The target is UPF0147 protein Kcr_1432, from the TACK group.

Target sequence: MVTKKSEKIKEYEALLSEAIQRLDRISQDRSVPRNIRRATTEAIEVLRDERNSYGVRSNKAISILNDIVNDINMPFPTRSEILLIVGLLEKIKD

Starting minibinder: SRSLADYVSPEDRPLAREVVSAARTLARGGLPINAFWLFIDFFMEKADPEFRRLVQKLADPFRKALRASSPEEKRRYLDEASRRFRELMRRDRQ

The predicted pose of the binder on its target:
Amino acid sequence: MVTKKSEKIKEYEALLSEAIQRLDRISQDRSVPRNIRRATTEAIEVLRDERNSYGVRSNKAISILNDIVNDINMPFPTRSEILLIVGLLEKIKD
Amino acid sequence: SRSLADYVSPEDRPLAREVVSAARTLARGGLPINAFWLFIDFFMEKADPEFRRLVQKLADPFRKALRASSPEEKRRYLDEASRRFRELMRRDRQ
Repeated sequence: MVTKKSEKIKEYEALLSEAIQRLDRISQDRSVPRNIRRATTEAIEVLRDERNSYGVRSNKAISILNDIVNDINMPFPTRSEILLIVGLLEKIKD
Repeated sequence: SRSLADYVSPEDRPLAREVVSAARTLARGGLPINAFWLFIDFFMEKADPEFRRLVQKLADPFRKALRASSPEEKRRYLDEASRRFRELMRRDRQ
């Protein structure tokens, strides 16, 4: 039988998995500038750092992504995708 | 009874629903600038001309906030952008 805490952990793991998958697609997209691709790789690294709580991992990744969202050279679809990813991470309130 | 997704072509409605949901999450999570950027970028690109004119009422104070030279001026424009954003979000009934 699944407890309420176990359901929340499953939700957070699903959110992290989706965020990482989306970030990885950006990191491999050669049309995306290198500094942006590097930031998405760094975000993936902090999201996978199991030494930190889900909330700490999420906040670190959001900070990395926020540093680049105002970049004027970012392609339109890429900025929207990064902000959608930040929206997923915001749901992690551990 | 109207969804903000109705203002874009049928092809774009699934993404529009994701954008609206994410913008709401971002704004409630204390990231209103991210919410405004995501909302404006998407709907200025994808919405019909009538809705784009409504979104411009949000975009104008937001751009002024980004250019503001003082914290007080920036706060005034962000407050105006927040009011316009809430007006637009109230149109989303589904």

All structures and outcomes here come from a model's predictions, not from laboratory measurement.

## Design 1: positions 29 and 31

With the binder mutations G to A at position 29 and L to R at position 31, predicted affinity rises. Both original residues only graze the target. Now A29, in helix 1, rests against target E90, and R31, in a loop, forms a salt bridge with the same glutamate. An unfavorable approach between binder E18 and target E18 also disappears. Either mutation could supply the gain, and both enter the template, the best design so far.

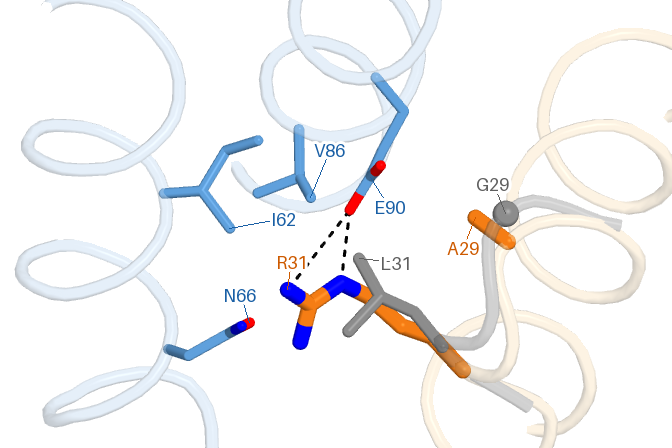
G to A at position 29 and L to R at position 31 near target N66, V86 and E90, with old side chains gray, new ones orange and target residues blue. Only one of the repeated predictions is pictured each time, with dashes for its possible hydrogen bonds; the text goes by what most predictions agree on, which may be fewer bonds.

## Design 2: positions 34 and 37

Changing N to S at position 34 and W to E at position 37 greatly reduces predicted binding. In helix 2, the shorter serine loses asparagine's hydrogen bond to target N66 and most of its contact with L83. Glutamate trades tryptophan's packing against target N70 and R79 for a salt bridge with R79, which apparently cannot offset the losses.

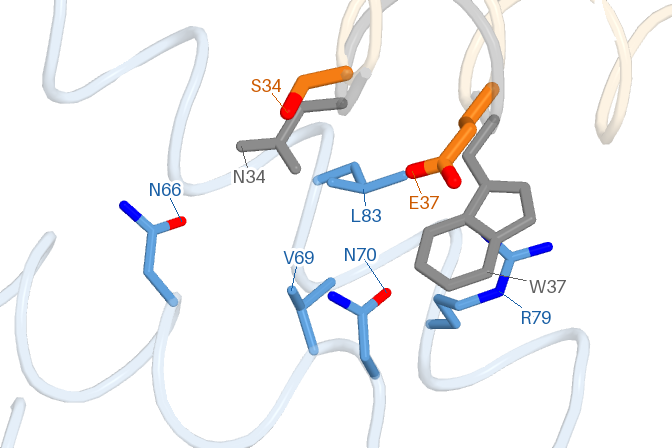
N to S at position 34 and W to E at position 37, with target N66, N70, R79 and L83.

## Design 3: positions 31 and 41

R to K at position 31, with D to G at position 41, scores far below the template. The model cannot place this binder reliably. Lysine keeps the positive charge that faced target E90, but glycine removes the helix 2 side chain that met target F76 and paired with R79, which seems the likelier cause.

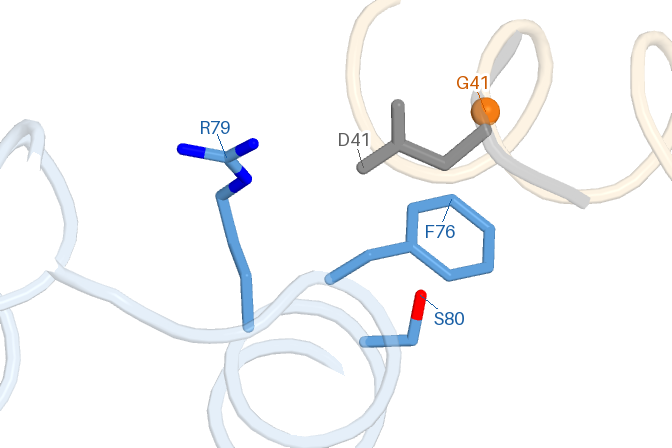
D to G at position 41, laid onto the template's pose beside target F76, R79 and S80.

## Design 4: positions 31 and 38

After R to S at position 31 and L to S at position 38, predicted affinity falls steeply. No dependable complex emerges. In the template, R31 pairs with target E90, while L38 in helix 2 lies against target S80, L83 and L84. A small polar serine probably fills neither role.

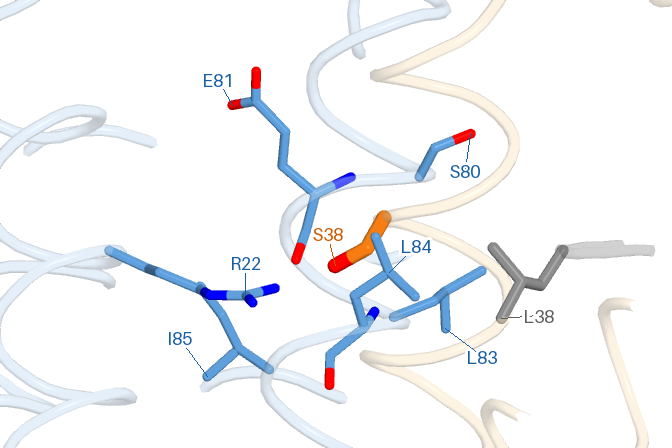
L to S at position 38, overlaid on the template's pose near target S80, L83 and L84.

## Design 5: positions 15 and 18

L to F at position 15 and E to D at position 18 make the design much less likely to bind, by the model. Its placement is uncertain. Aspartate may be too short to keep the glutamate's salt bridge to target R22 and its packing against L84. Phenylalanine adds bulk to helix 1 where leucine only brushed target L84.

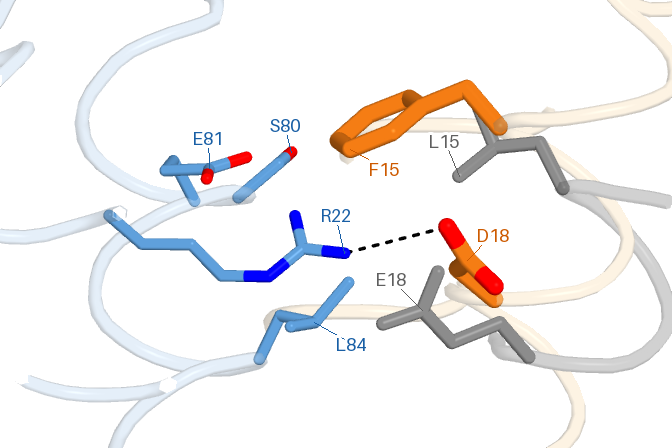
L to F at position 15 and E to D at position 18, near target R22 and L84.

## Design 6: positions 22 and 26

Predicted binding is sharply reduced by A to F at position 22 with L to Y at position 26.

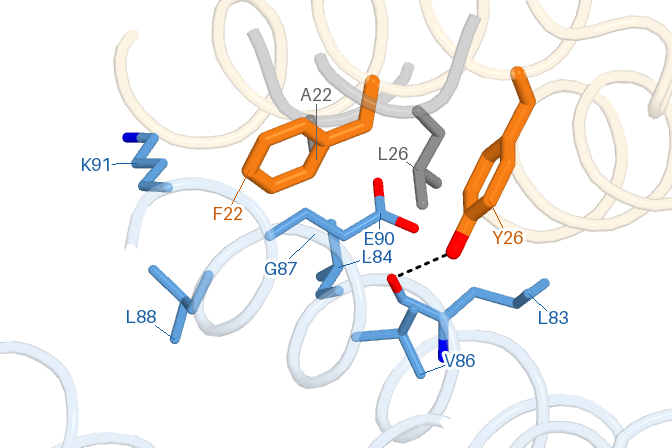
A to F at position 22 and L to Y at position 26, facing target L84, V86 and G87.

## Design 7: positions 41 and 45

With D to N at position 41 and E to D at position 45, predicted affinity falls. Neutral N41 still lies against target F76 but loses the salt bridge to R79, and the shorter binder D45 no longer holds its contact with F76. Binder N34 also loses its hydrogen bond to target N66. Both charge and reach may matter along helix 2.

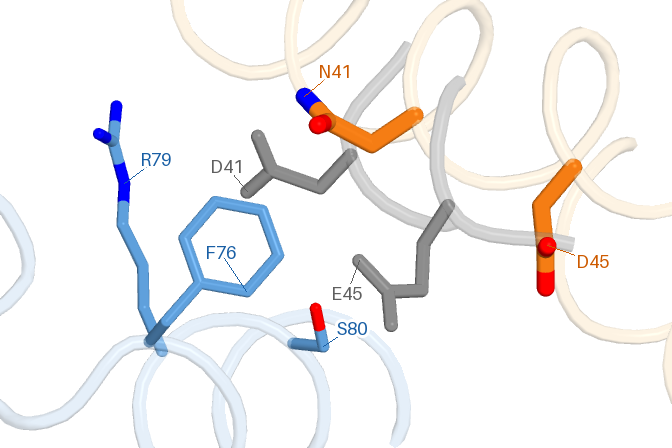
D to N at position 41 and E to D at position 45, beside target F76 and R79.

## Design 8: positions 25 and 44

T to I at position 25, with M to G at position 44, scores above the template. Threonine only skimmed target G87, E90 and K91, whereas isoleucine packs against K91, plausibly using the lysine's hydrocarbon stem. Binder W37 also gains a hydrogen bond to target N70. Position 44 has no lasting target contact in either form, though an indirect contribution is possible. Both mutations are carried forward.

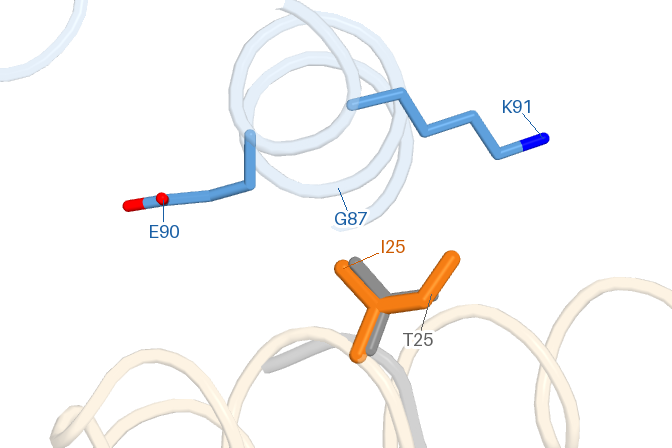
T to I at position 25, with target G87, E90 and K91.

## Design 9: positions 15 and 41

Changing L to M at position 15 and D to S at position 41 strongly reduces predicted binding. Methionine, like leucine, hardly reaches target L84. Serine keeps contact with target F76 but loses the bridge to R79, again suggesting that the negative charge matters. Binder E18 also loses its packing against target L84, and binder W37 its hydrogen bond to target N70.

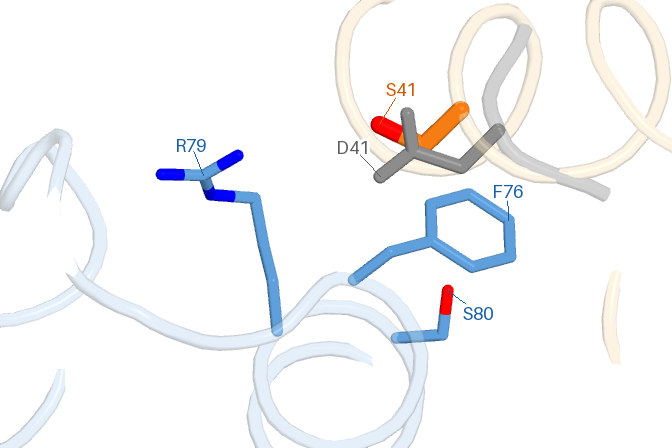
D to S at position 41, next to target F76, R79 and S80.

## Design 10: positions 22 and 26

A to W at position 22 and L to M at position 26 leave the design far less likely to bind, by the model. As in design 6, no reliable binding arrangement is found. In the template's helix 1, A22 lightly touches target L84, and L26 rests on target V86 and G87. Both designs put an aromatic ring at position 22, where it may crowd the target, although their mutations at position 26 could also spoil the fit.

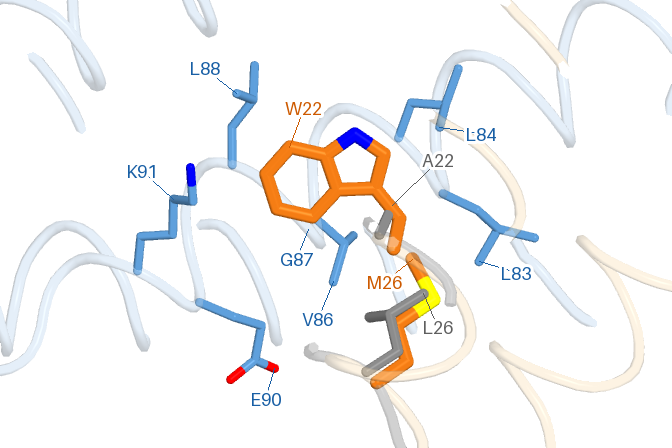
A to W at position 22 and L to M at position 26, opposite target L84, V86 and G87.

## Design 11: positions 18 and 37

With E to Q at position 18 and W to Q at position 37, predicted binding is reduced. Binder Q18 hydrogen-bonds to target E18 and R22 but gives up the salt bridge and the packing against target L84. Binder Q37 contacts target R79 and L83 but lacks the hydrogen bond to N70. Packing by binder L38 and E45 also diminishes, so the new contacts seem an inadequate exchange.

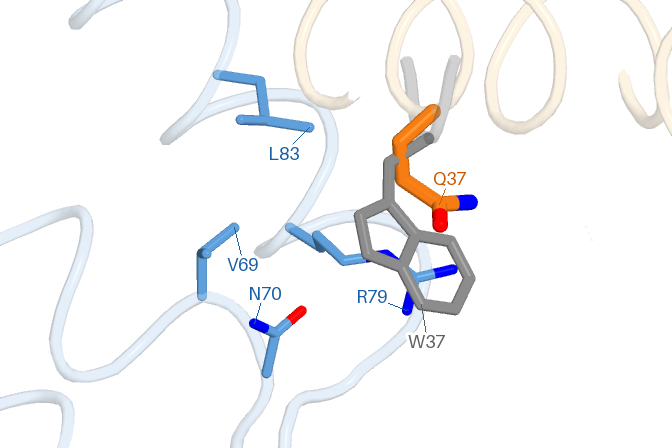
W to Q at position 37, among target N70, R79 and L83.

## Design 12: positions 26 and 41

L to E at position 26, with D to Q at position 41, scores far below the template. The predicted complex is too uncertain to read contacts from. Glutamate presumably suits the nonpolar patch at target V86 and G87 poorly, and glutamine has no charge to pair with target R79.

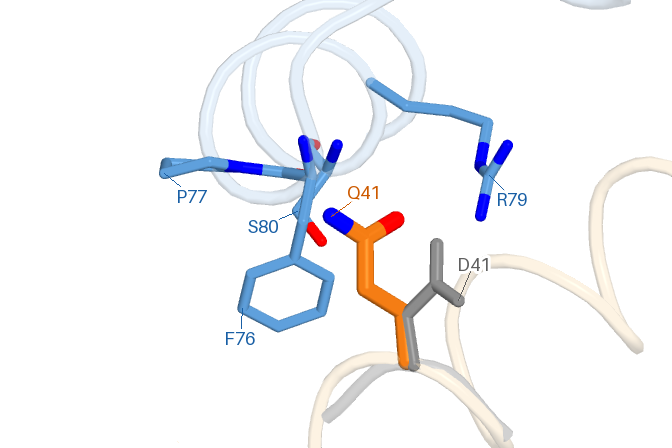
D to Q at position 41, placed on the template's pose near target F76 and R79.

## Design 13: positions 22 and 38

After A to G at position 22 and L to I at position 38, predicted affinity falls sharply. These modest changes leave the binder without a convincing placement. Glycine may destabilize helix 1, while isoleucine, which branches closer to the backbone, may not fit target S80, L83 and L84 as leucine does.

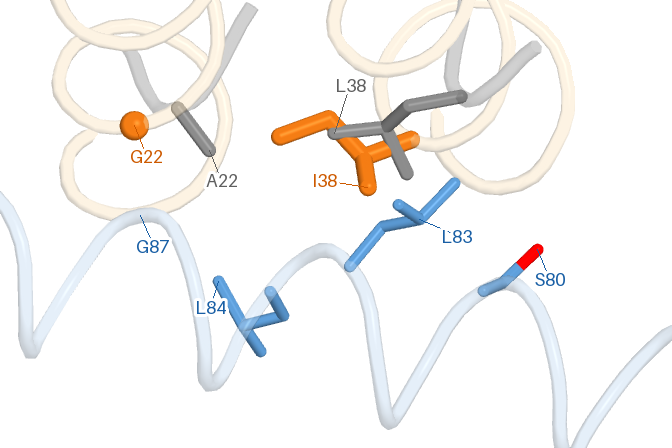
A to G at position 22 and L to I at position 38, with target S80, L83 and L84.

## Design 14: positions 25 and 31

I to T at position 25 and R to L at position 31 reduce predicted binding. Both restore starting residues. Threonine loses the packing against target K91, and leucine touches target E90 but cannot form a salt bridge. This supports a contribution from I25, R31 or both to the earlier gains.

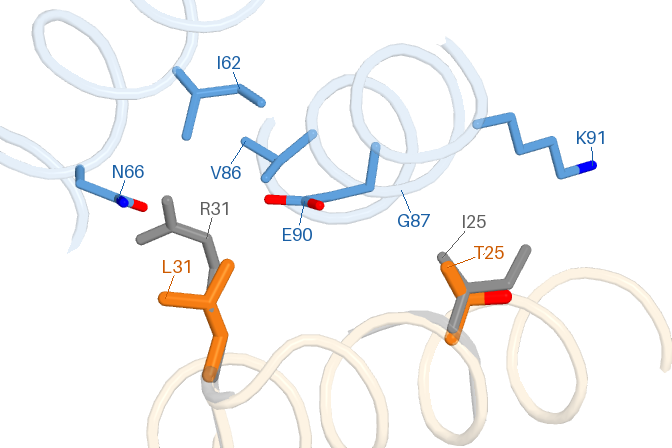
I to T at position 25 and R to L at position 31, near target G87, E90 and K91.

## Design 15: positions 38 and 45

With L to G at position 38 and E to L at position 45, the model finds binding much less likely. Glycine leaves only glancing contacts where leucine covered target S80, L83 and L84, and binder L45 has no steady hold on target F76. New packing by binder A22 and W37 apparently does not compensate.

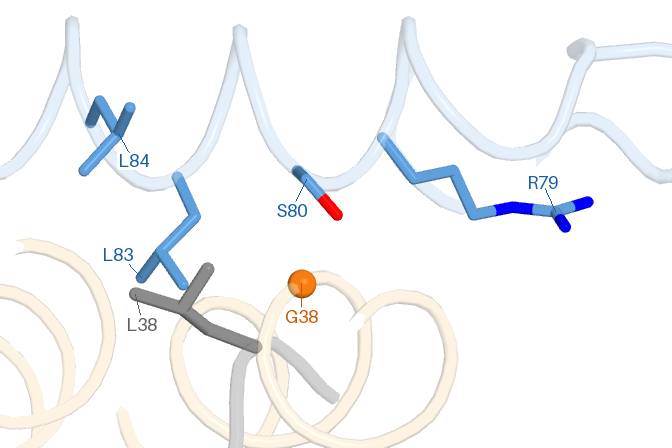
L to G at position 38, facing target S80, L83 and L84.

## Design 16: positions 23 and 66

A to L at position 23 and L to M at position 66 improve predicted binding. Neither site, in helices 1 and 3 respectively, steadily contacts the target before or after. Binder I25 gains packing against target G87, perhaps through a small shift within the binder, but direct contacts do not explain the result. Both mutations join the template.

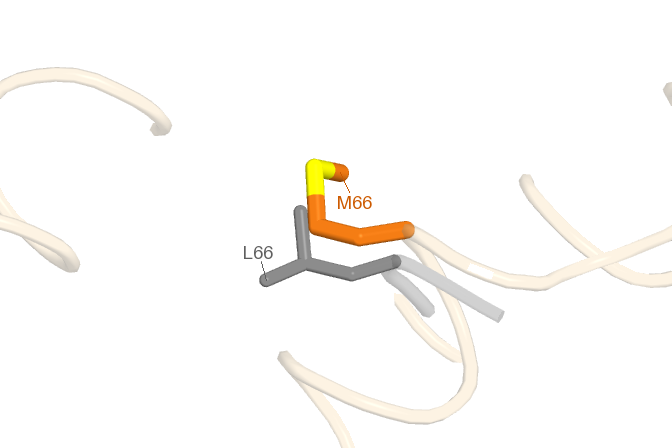
L to M at position 66, with no target residue close enough to draw.

## Design 17: positions 15 and 91

After L to K at position 15 and R to L at position 91, predicted binding is essentially unchanged. Binder K15 brings a positive charge near target R22, while binder W37 gains contact with target V69; these effects may be small or may cancel. Position 91, in helix 4, stays out of the interface. The template is retained.

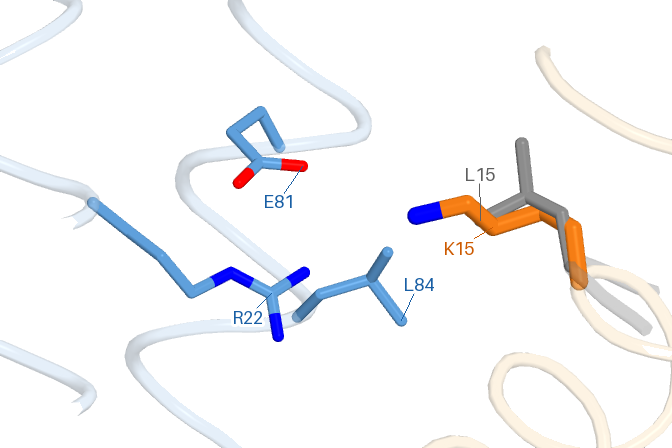
L to K at position 15, near target R22, E81 and L84.

## Design 18: positions 36 and 59

F to N at position 36, with A to R at position 59, scores far below the template. No trustworthy complex is predicted. Neither original residue steadily touches the target, so interface contacts offer no explanation. Polar replacements in helices 2 and 3 may instead disturb the binder's own fold.

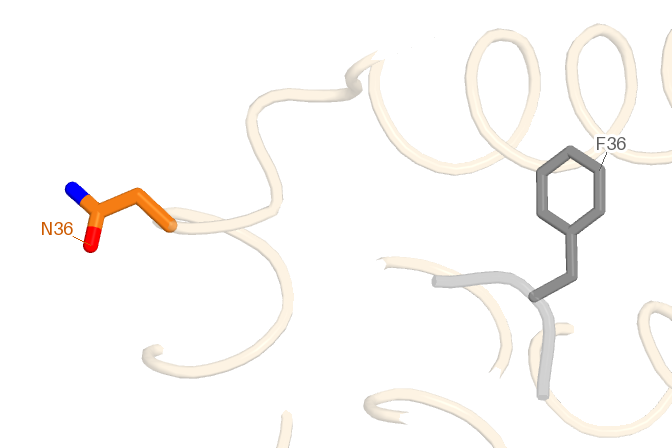
F to N at position 36, laid onto the template's pose, with no target residue near enough to show.

## The final design and what the target favors

Design 16 is the best overall, with predicted binding far above the start. It carries L23, I25, A29, R31, G44 and M66.

Final sequence: SRSLADYVSPEDRPLAREVVSALRILARAGRPINAFWLFIDFFGEKADPEFRRLVQKLADPFRKAMRASSPEEKRRYLDEASRRFRELMRRDRQ

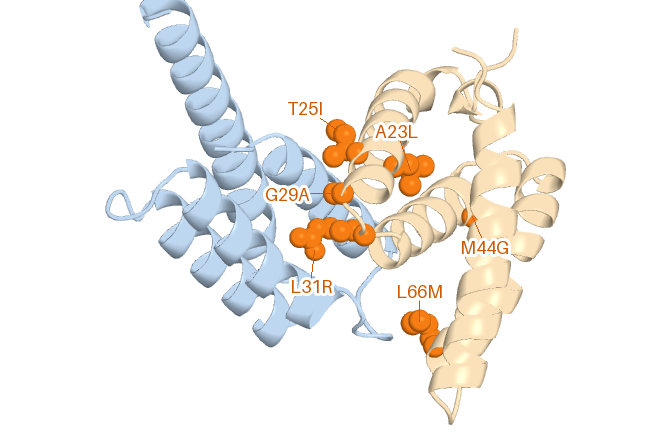
The final complex, with the target pale blue, the binder pale orange and side chains that differ from the start as orange spheres.

The predictions favor nonpolar packing along the target's helical surface from L83 to G87, flanked by complementary charges. Binder V19, L26 and L38 supply aliphatic side chains for target L84, V86 and L83 respectively, and binder I25 and A29 extend the packing to target E90 and K91. Acidic residues at binder positions 18 and 41 pair with target R22 and R79, while arginine at position 31 pairs with target E90. Binder N34 and W37 combine packing with hydrogen bonds to target N66 and N70.

Because the mutations come in pairs, preferences at single positions remain inferences. The predictions disfavor removing the charge at position 41, replacing leucine at 26 or 38, putting an aromatic residue or glycine at 22, and making possible core positions such as 36 and 59 polar.